The target is a four-helix bundle protein with this sequence: MQENIEKKCTYTKFEDLYVYKISRELSALAWQMHEPLDWKDKKLMGDQFIEAVDSNAANIVEGYGRFHYLDRIKFYYNARASLMESKHWAMLLFERGKISKEQFDDFIAKNEQVHFHLNNFINTTYQKKNQSAK

The binder is a helical minibinder of 86 residues, which starts as: SENAEAQKRLLKKYVDKLTADELYELFLDLRQIYGPNTSEDVKELRAFVKELRKKTKDPEKRKALKKIEEILQQNIKNYEKEEASQ

Predicted complex (target, then binder):
Amino acid sequence: MQENIEKKCTYTKFEDLYVYKISRELSALAWQMHEPLDWKDKKLMGDQFIEAVDSNAANIVEGYGRFHYLDRIKFYYNARASLMESKHWAMLLFERGKISKEQFDDFIAKNEQVHFHLNNFINTTYQKKNQSAK
Amino acid sequence: SENAEAQKRLLKKYVDKLTADELYELFLDLRQIYGPNTSEDVKELRAFVKELRKKTKDPEKRKALKKIEEILQQNIKNYEKEEASQ
Repeated sequence: MQENIEKKCTYTKFEDLYVYKISRELSALAWQMHEPLDWKDKKLMGDQFIEAVDSNAANIVEGYGRFHYLDRIKFYYNARASLMESKHWAMLLFERGKISKEQFDDFIAKNEQVHFHLNNFINTTYQKKNQSAK
Repeated sequence: SENAEAQKRLLKKYVDKLTADELYELFLDLRQIYGPNTSEDVKELRAFVKELRKKTKDPEKRKALKKIEEILQQNIKNYEKEEASQ
């Protein structure tokens, strides 16, 4: 790898971001939970569940496309809110007997991993903002 | 891990080639690309950065490496808290 290319890591594609990769893993897990639901459960809970899960990754991408760091951070907060919403829907699906305990536990564990790394990603974005203001 | 090794290799490669500000900016970019995996990986990286700082004479680079160590130390605390809650 060329030294000048590495020095310009700021051109990193969103696909290479760690937080994006694990967000897509969460989306894939959620799809496996959503797909077998009958149409009524999808209408009442499942469609909102998968929309909330997919919105996490989508908001990360939209924020990453923004020039100004504060604009980026607003979208990353929206991504974090979508993670929280998706946890709510997973809890309802589990409490109402629509997903197994194993599916629920796996989703919650992965959701918490994504949330933790999203918080790290937001913090690093603030540090980049503060560095650029010097 | 492979992520920790990549970050160490790049920091070592560029410590003498970049200004202090550029080195700090490189670190922030690397954290977003590779991310912290486990508290043990972050501890390994912090130990490496500490050794790098000991070998570095430029006062401004020593300050940048110290800031990097402090960020990694906070990362370690956050990871240990998260791992304990699992």

The site is mostly helical. One part lies near the target's N-terminus and includes Cys9, Thr12 and Tyr18. The other runs along its C-terminal helix, from around Glu112 and Phe116 through Thr124 and Lys128 to Gln131. All structures and binding outcomes here are computed, not measured. Each round edits the best design so far, called the parent.

Round 1 makes E82F in the binder's fourth helix, where Glu82 rests against the target's Phe116. The predicted verdict is a large gain, and the variant becomes the parent. Phe82 keeps that contact and also reaches the target's Glu112 and Gln113. An aromatic ring probably covers this patch better, and it removes a negative charge from the vicinity of Glu112.

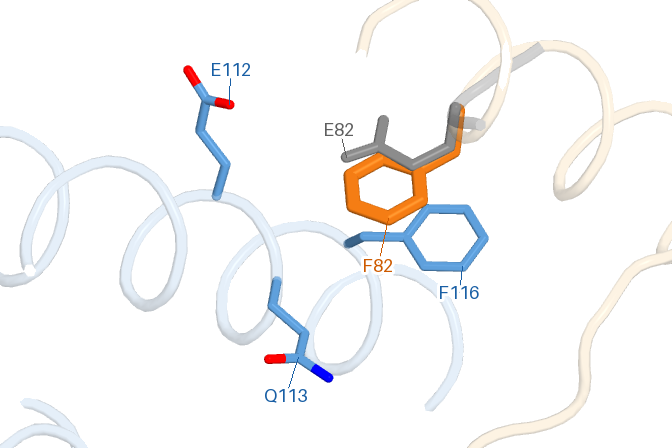
E82F beside target Glu112, Gln113 and Phe116, with the old side chain gray, the new one orange and target residues blue. Each close-up shows one of several predicted models, with close polar atoms joined by dashes; some don't hold up in repeat predictions, and the text doesn't count them.

Round 2 tries F82M, replacing the ring that lies across the target's Glu112, Gln113 and Phe116. According to the model, binding decreases, so Phe82 stays. Methionine touches only Phe116, which suggests that a flexible hydrophobic chain cannot stand in for a broad, flat one.

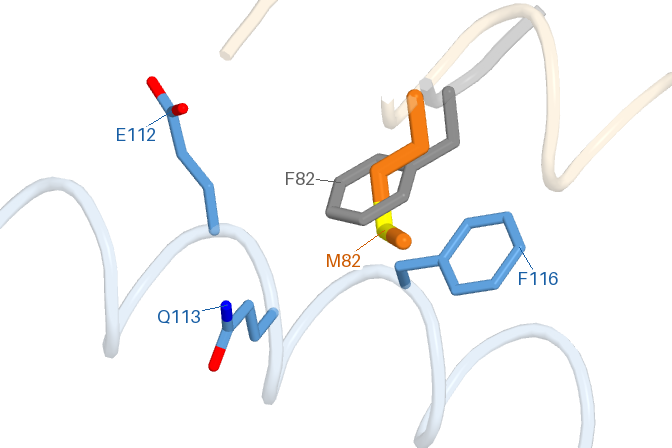
F82M beside target Glu112, Gln113 and Phe116.

Round 3 combines L28D and K67Q. Leu28, in the binder's second helix, nestles among the target's Thr124, Gln127 and Lys128, while Lys67, in the fourth, sits near the like charge of target Lys134. The pair yields a binder predicted to grip far less firmly, and is dropped. The model cannot place this variant reliably, so there are no new contacts to read. Burying a charge where leucine sat is a plausible cause, but the edits are not tested separately.

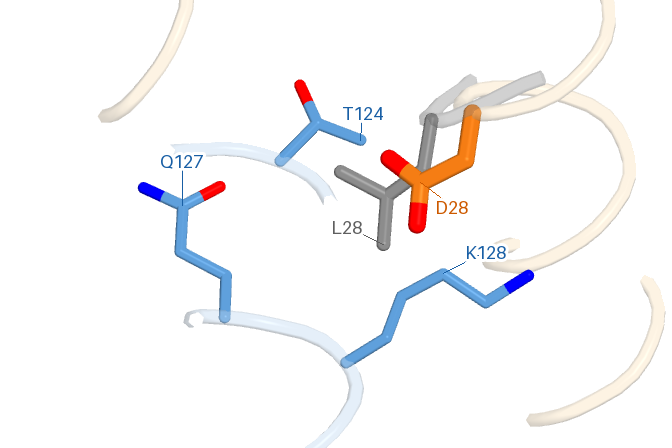
L28D beside target Thr124, Gln127 and Lys128.

Round 4 tests Q32M in the second helix. Gln32 lies against the target's Phe121 and Thr124 and hydrogen bonds to Thr125, Lys128 and the backbones of Tyr18 and Phe121. The computed call is essentially no change, and the parent stays. Methionine retains the backbone bond to Tyr18 and fits against target Leu17, Phe121, Thr124 and Lys128. Nonpolar contact may make up for the lost side-chain hydrogen bonds.

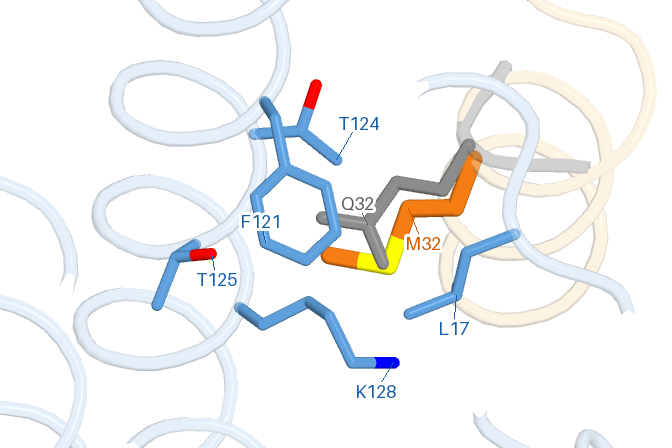
Q32M among target Leu17, Phe121, Thr124, Thr125 and Lys128.

Round 5 makes K50E in the binder's third helix, where Lys50 has no lasting contact with the target. Engagement is predicted to be preserved, and the edit is not kept. Glutamate finds no partner either, so the charge reversal is probably too remote to matter.

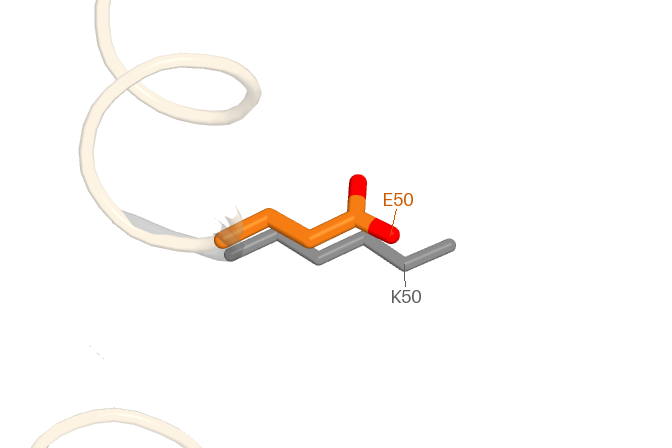
K50E, with no target residue near enough to be drawn.

Round 6 tries F82W, again replacing the ring over the target's Glu112, Gln113 and Phe116. Binding is expected to persist about unchanged, so Phe82 remains. Tryptophan touches the same residues. The patch seems to reward an aromatic face, with no benefit from a larger one.

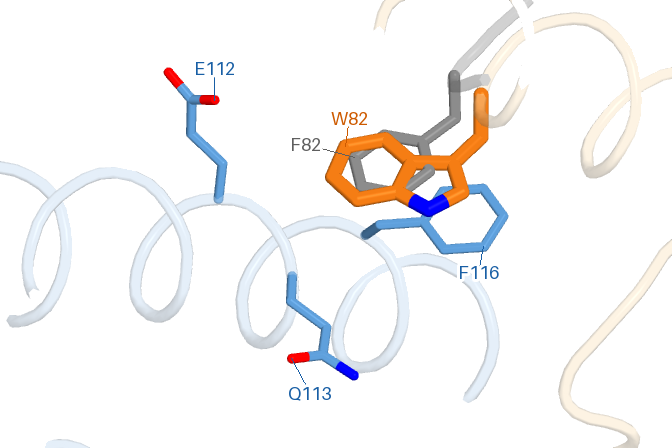
F82W beside target Glu112, Gln113 and Phe116.

Round 7 makes N78F in the fourth helix, where Asn78 only grazes the target's Phe116. The modelled verdict is a large loss, and the edit is discarded. Phe78 does settle against Phe116, while the binder's Gln32 loses its bond to the backbone of target Phe121. The bulk may shift the binder, but the contacts do not explain so large a drop.

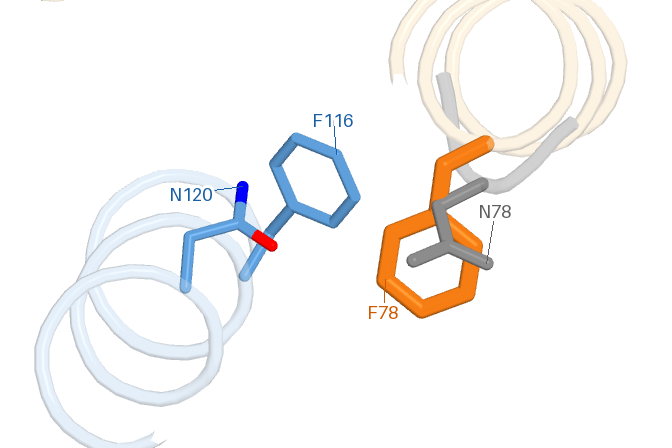
N78F near target Phe116 and Asn120.

Round 8 tests D29Y in the second helix. Asp29 touches the target's Cys9 and forms a salt bridge with its Lys128. The model has binding decreasing sharply, so Asp29 stays. Tyrosine lies against target Lys8, Cys9 and Thr12, but the salt bridge is gone, and the binder's Asp21, Leu28 and Gln32 also lose contacts. The charge pair probably helps seat this helix in a way that added surface cannot.

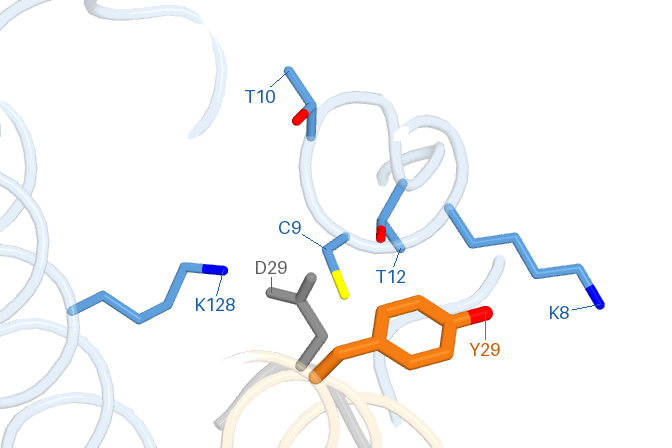
D29Y among target Lys8, Cys9, Thr10, Thr12 and Lys128.

Round 9 pairs Y79L with F82E in the fourth helix. Tyr79 leans on the target's Phe116 and His117, and Phe82 covers the adjoining patch. The resulting binder is predicted to hold far less firmly and is set aside. Both new side chains pack only against Phe116, and Glu82 brings its charge close to target Glu112. Undoing round 1 could account for much of the loss, leaving the cost of Y79L uncertain.

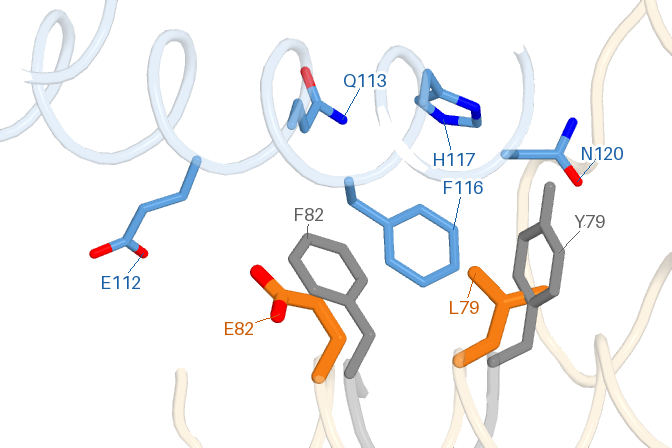
F82E and Y79L near target Glu112, Gln113, Phe116, His117 and Asn120.

Round 10 makes I33K in the second helix, where the parent's Ile33 touches the target's Lys8 and Thr12. The computed call is a gain, making this the new parent. Lys33 keeps the Thr12 contact, and its backbone hydrogen bonds to that of target Tyr18. Since that bond does not involve the side chain, the benefit may come from a small local adjustment.

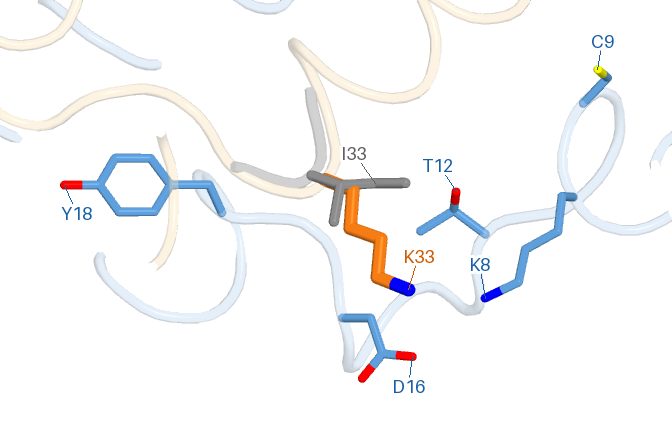
I33K among target Lys8, Cys9, Thr12, Asp16 and Tyr18.

Round 11 tries G35A in the loop after the second helix, where Gly35 just brushes the target's Tyr18. Engagement is predicted to be enhanced, and the edit is carried forward. The new methyl group rests on Tyr18, probably filling a small gap and perhaps steadying the loop. Elsewhere, the binder's Arg31 gains hydrogen bonds to target Thr124 and Gln127, while its Lys33 loses the backbone bond to Tyr18.

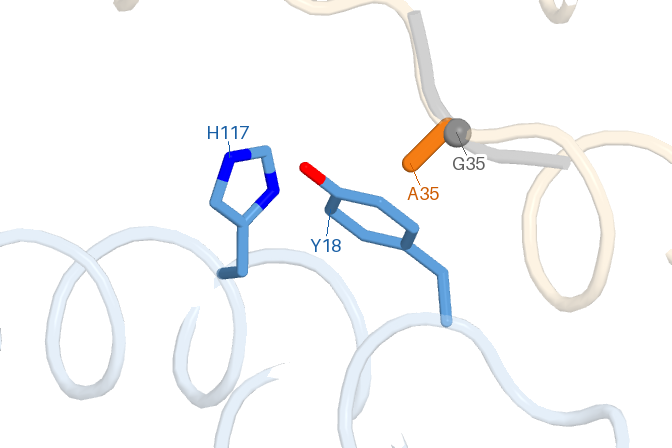
G35A near target Tyr18 and His117.

Round 12 combines Q32F and Y79S. Gln32 sits among the target's Phe121, Thr124 and Lys128, and Tyr79 against its Phe116 and His117. With both applied, binding is expected to weaken greatly, so the parent stands. Phe32 makes much the same contacts as methionine did, whereas Ser79 leaves His117 and scarcely reaches Phe116. That points to the missing tyrosine ring, although crowding at position 32 cannot be excluded.

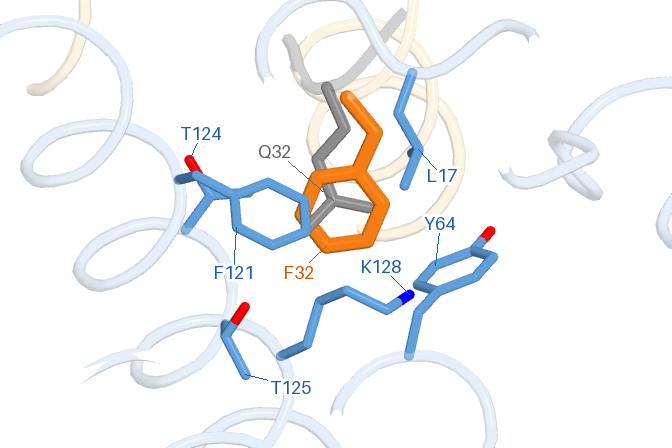
Q32F among target Leu17, Tyr64, Phe121, Thr124, Thr125 and Lys128.

Round 13 makes R31A and K33I in the second helix. Arg31 hydrogen bonds to the target's Thr124 and Gln127, and Lys33 now touches its Thr12 and Asp16. The predicted verdict is a gain, and both edits enter the parent. Ala31 hardly meets Thr124, Ile33 rests on Thr12, and the binder's Gln32 regains bonds to target Thr125 and the Phe121 backbone that had lapsed in round 11. Trimming the arginine may let the helix settle, but neither edit is isolated, and lysine was preferred at position 33 in an earlier parent.

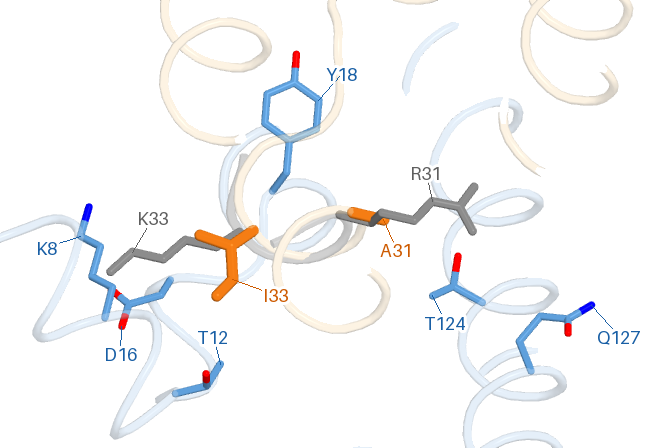
K33I and R31A near target Lys8, Thr12, Asp16, Tyr18, Thr124 and Gln127.

Round 14 tests A35Y, replacing the loop methyl that rests on the target's Tyr18. According to the model, binding falls steeply, and Ala35 stays. Tyrosine touches target Tyr18, His117 and Asn120, hydrogen bonding to Asn120, but the binder's Tyr79 loses its contact with His117. This space apparently suits a small side chain, while a large one displaces its neighbours.

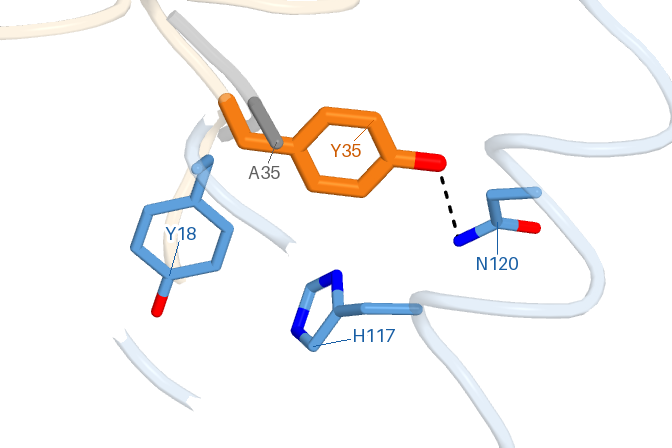
A35Y beside target Tyr18, His117 and Asn120.

Round 15 makes L28A, at the leucine lying among the target's Thr124, Gln127 and Lys128. It yields a binder predicted to grip less firmly, so Leu28 is retained. Alanine reaches only Lys128. This single edit suggests that leucine's nonpolar bulk helps fill the space against the target helix.

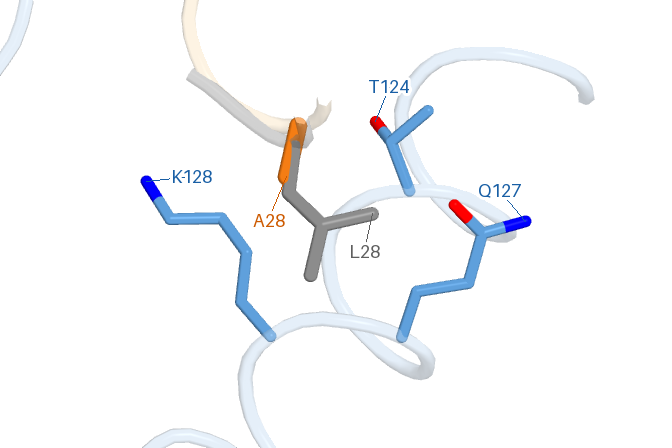
L28A beside target Thr124, Gln127 and Lys128.

Round 16 pairs R9L with E25L. The binder's Arg9, in the first helix, has no stable target contact, while its Glu25, in the second, touches and hydrogen bonds to target Gln131. The computed call is no real change, and neither edit is kept. Leu9 stays clear of the target, and Leu25 touches Gln131 without the hydrogen bond, which therefore seems dispensable.

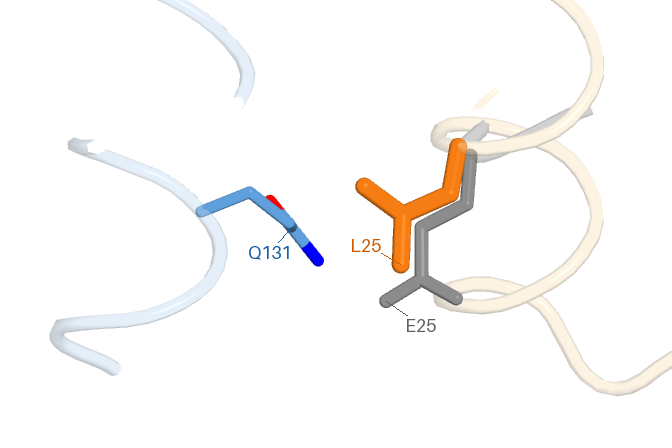
E25L beside target Gln131.

The best design overall is the parent from round 13, predicted to bind far better than the start. It carries R31A, G35A and E82F, with position 33 back at isoleucine: SENAEAQKRLLKKYVDKLTADELYELFLDLAQIYAPNTSEDVKELRAFVKELRKKTKDPEKRKALKKIEEILQQNIKNYEKFEASQ

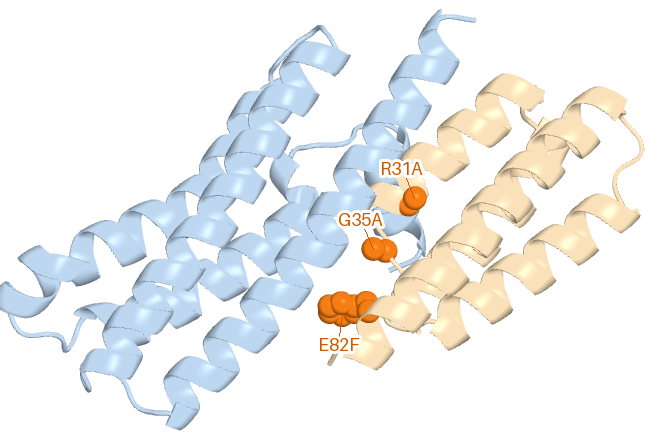
The final complex, with the target pale blue, the binder pale orange and side chains that differ from the start as orange spheres.

The predictions favor a binder that holds this target through its second and fourth helices. The fourth wants an aromatic ring at position 82, over the target's Glu112, Gln113 and Phe116. Tyr79 also looks worth keeping, though it is only ever changed alongside another edit. The second wants leucine's bulk at position 28 and an acid at 29 to pair with target Lys128. Position 32 accepts glutamine or methionine, 33 takes isoleucine or lysine depending on context, and alanine serves at 31. In the following loop, position 35 does best with a methyl against target Tyr18.

The predictions disfavor glutamate or methionine at 82, alanine and probably aspartate at 28, and large rings at 29, 35 or 78, even when those rings add contacts of their own.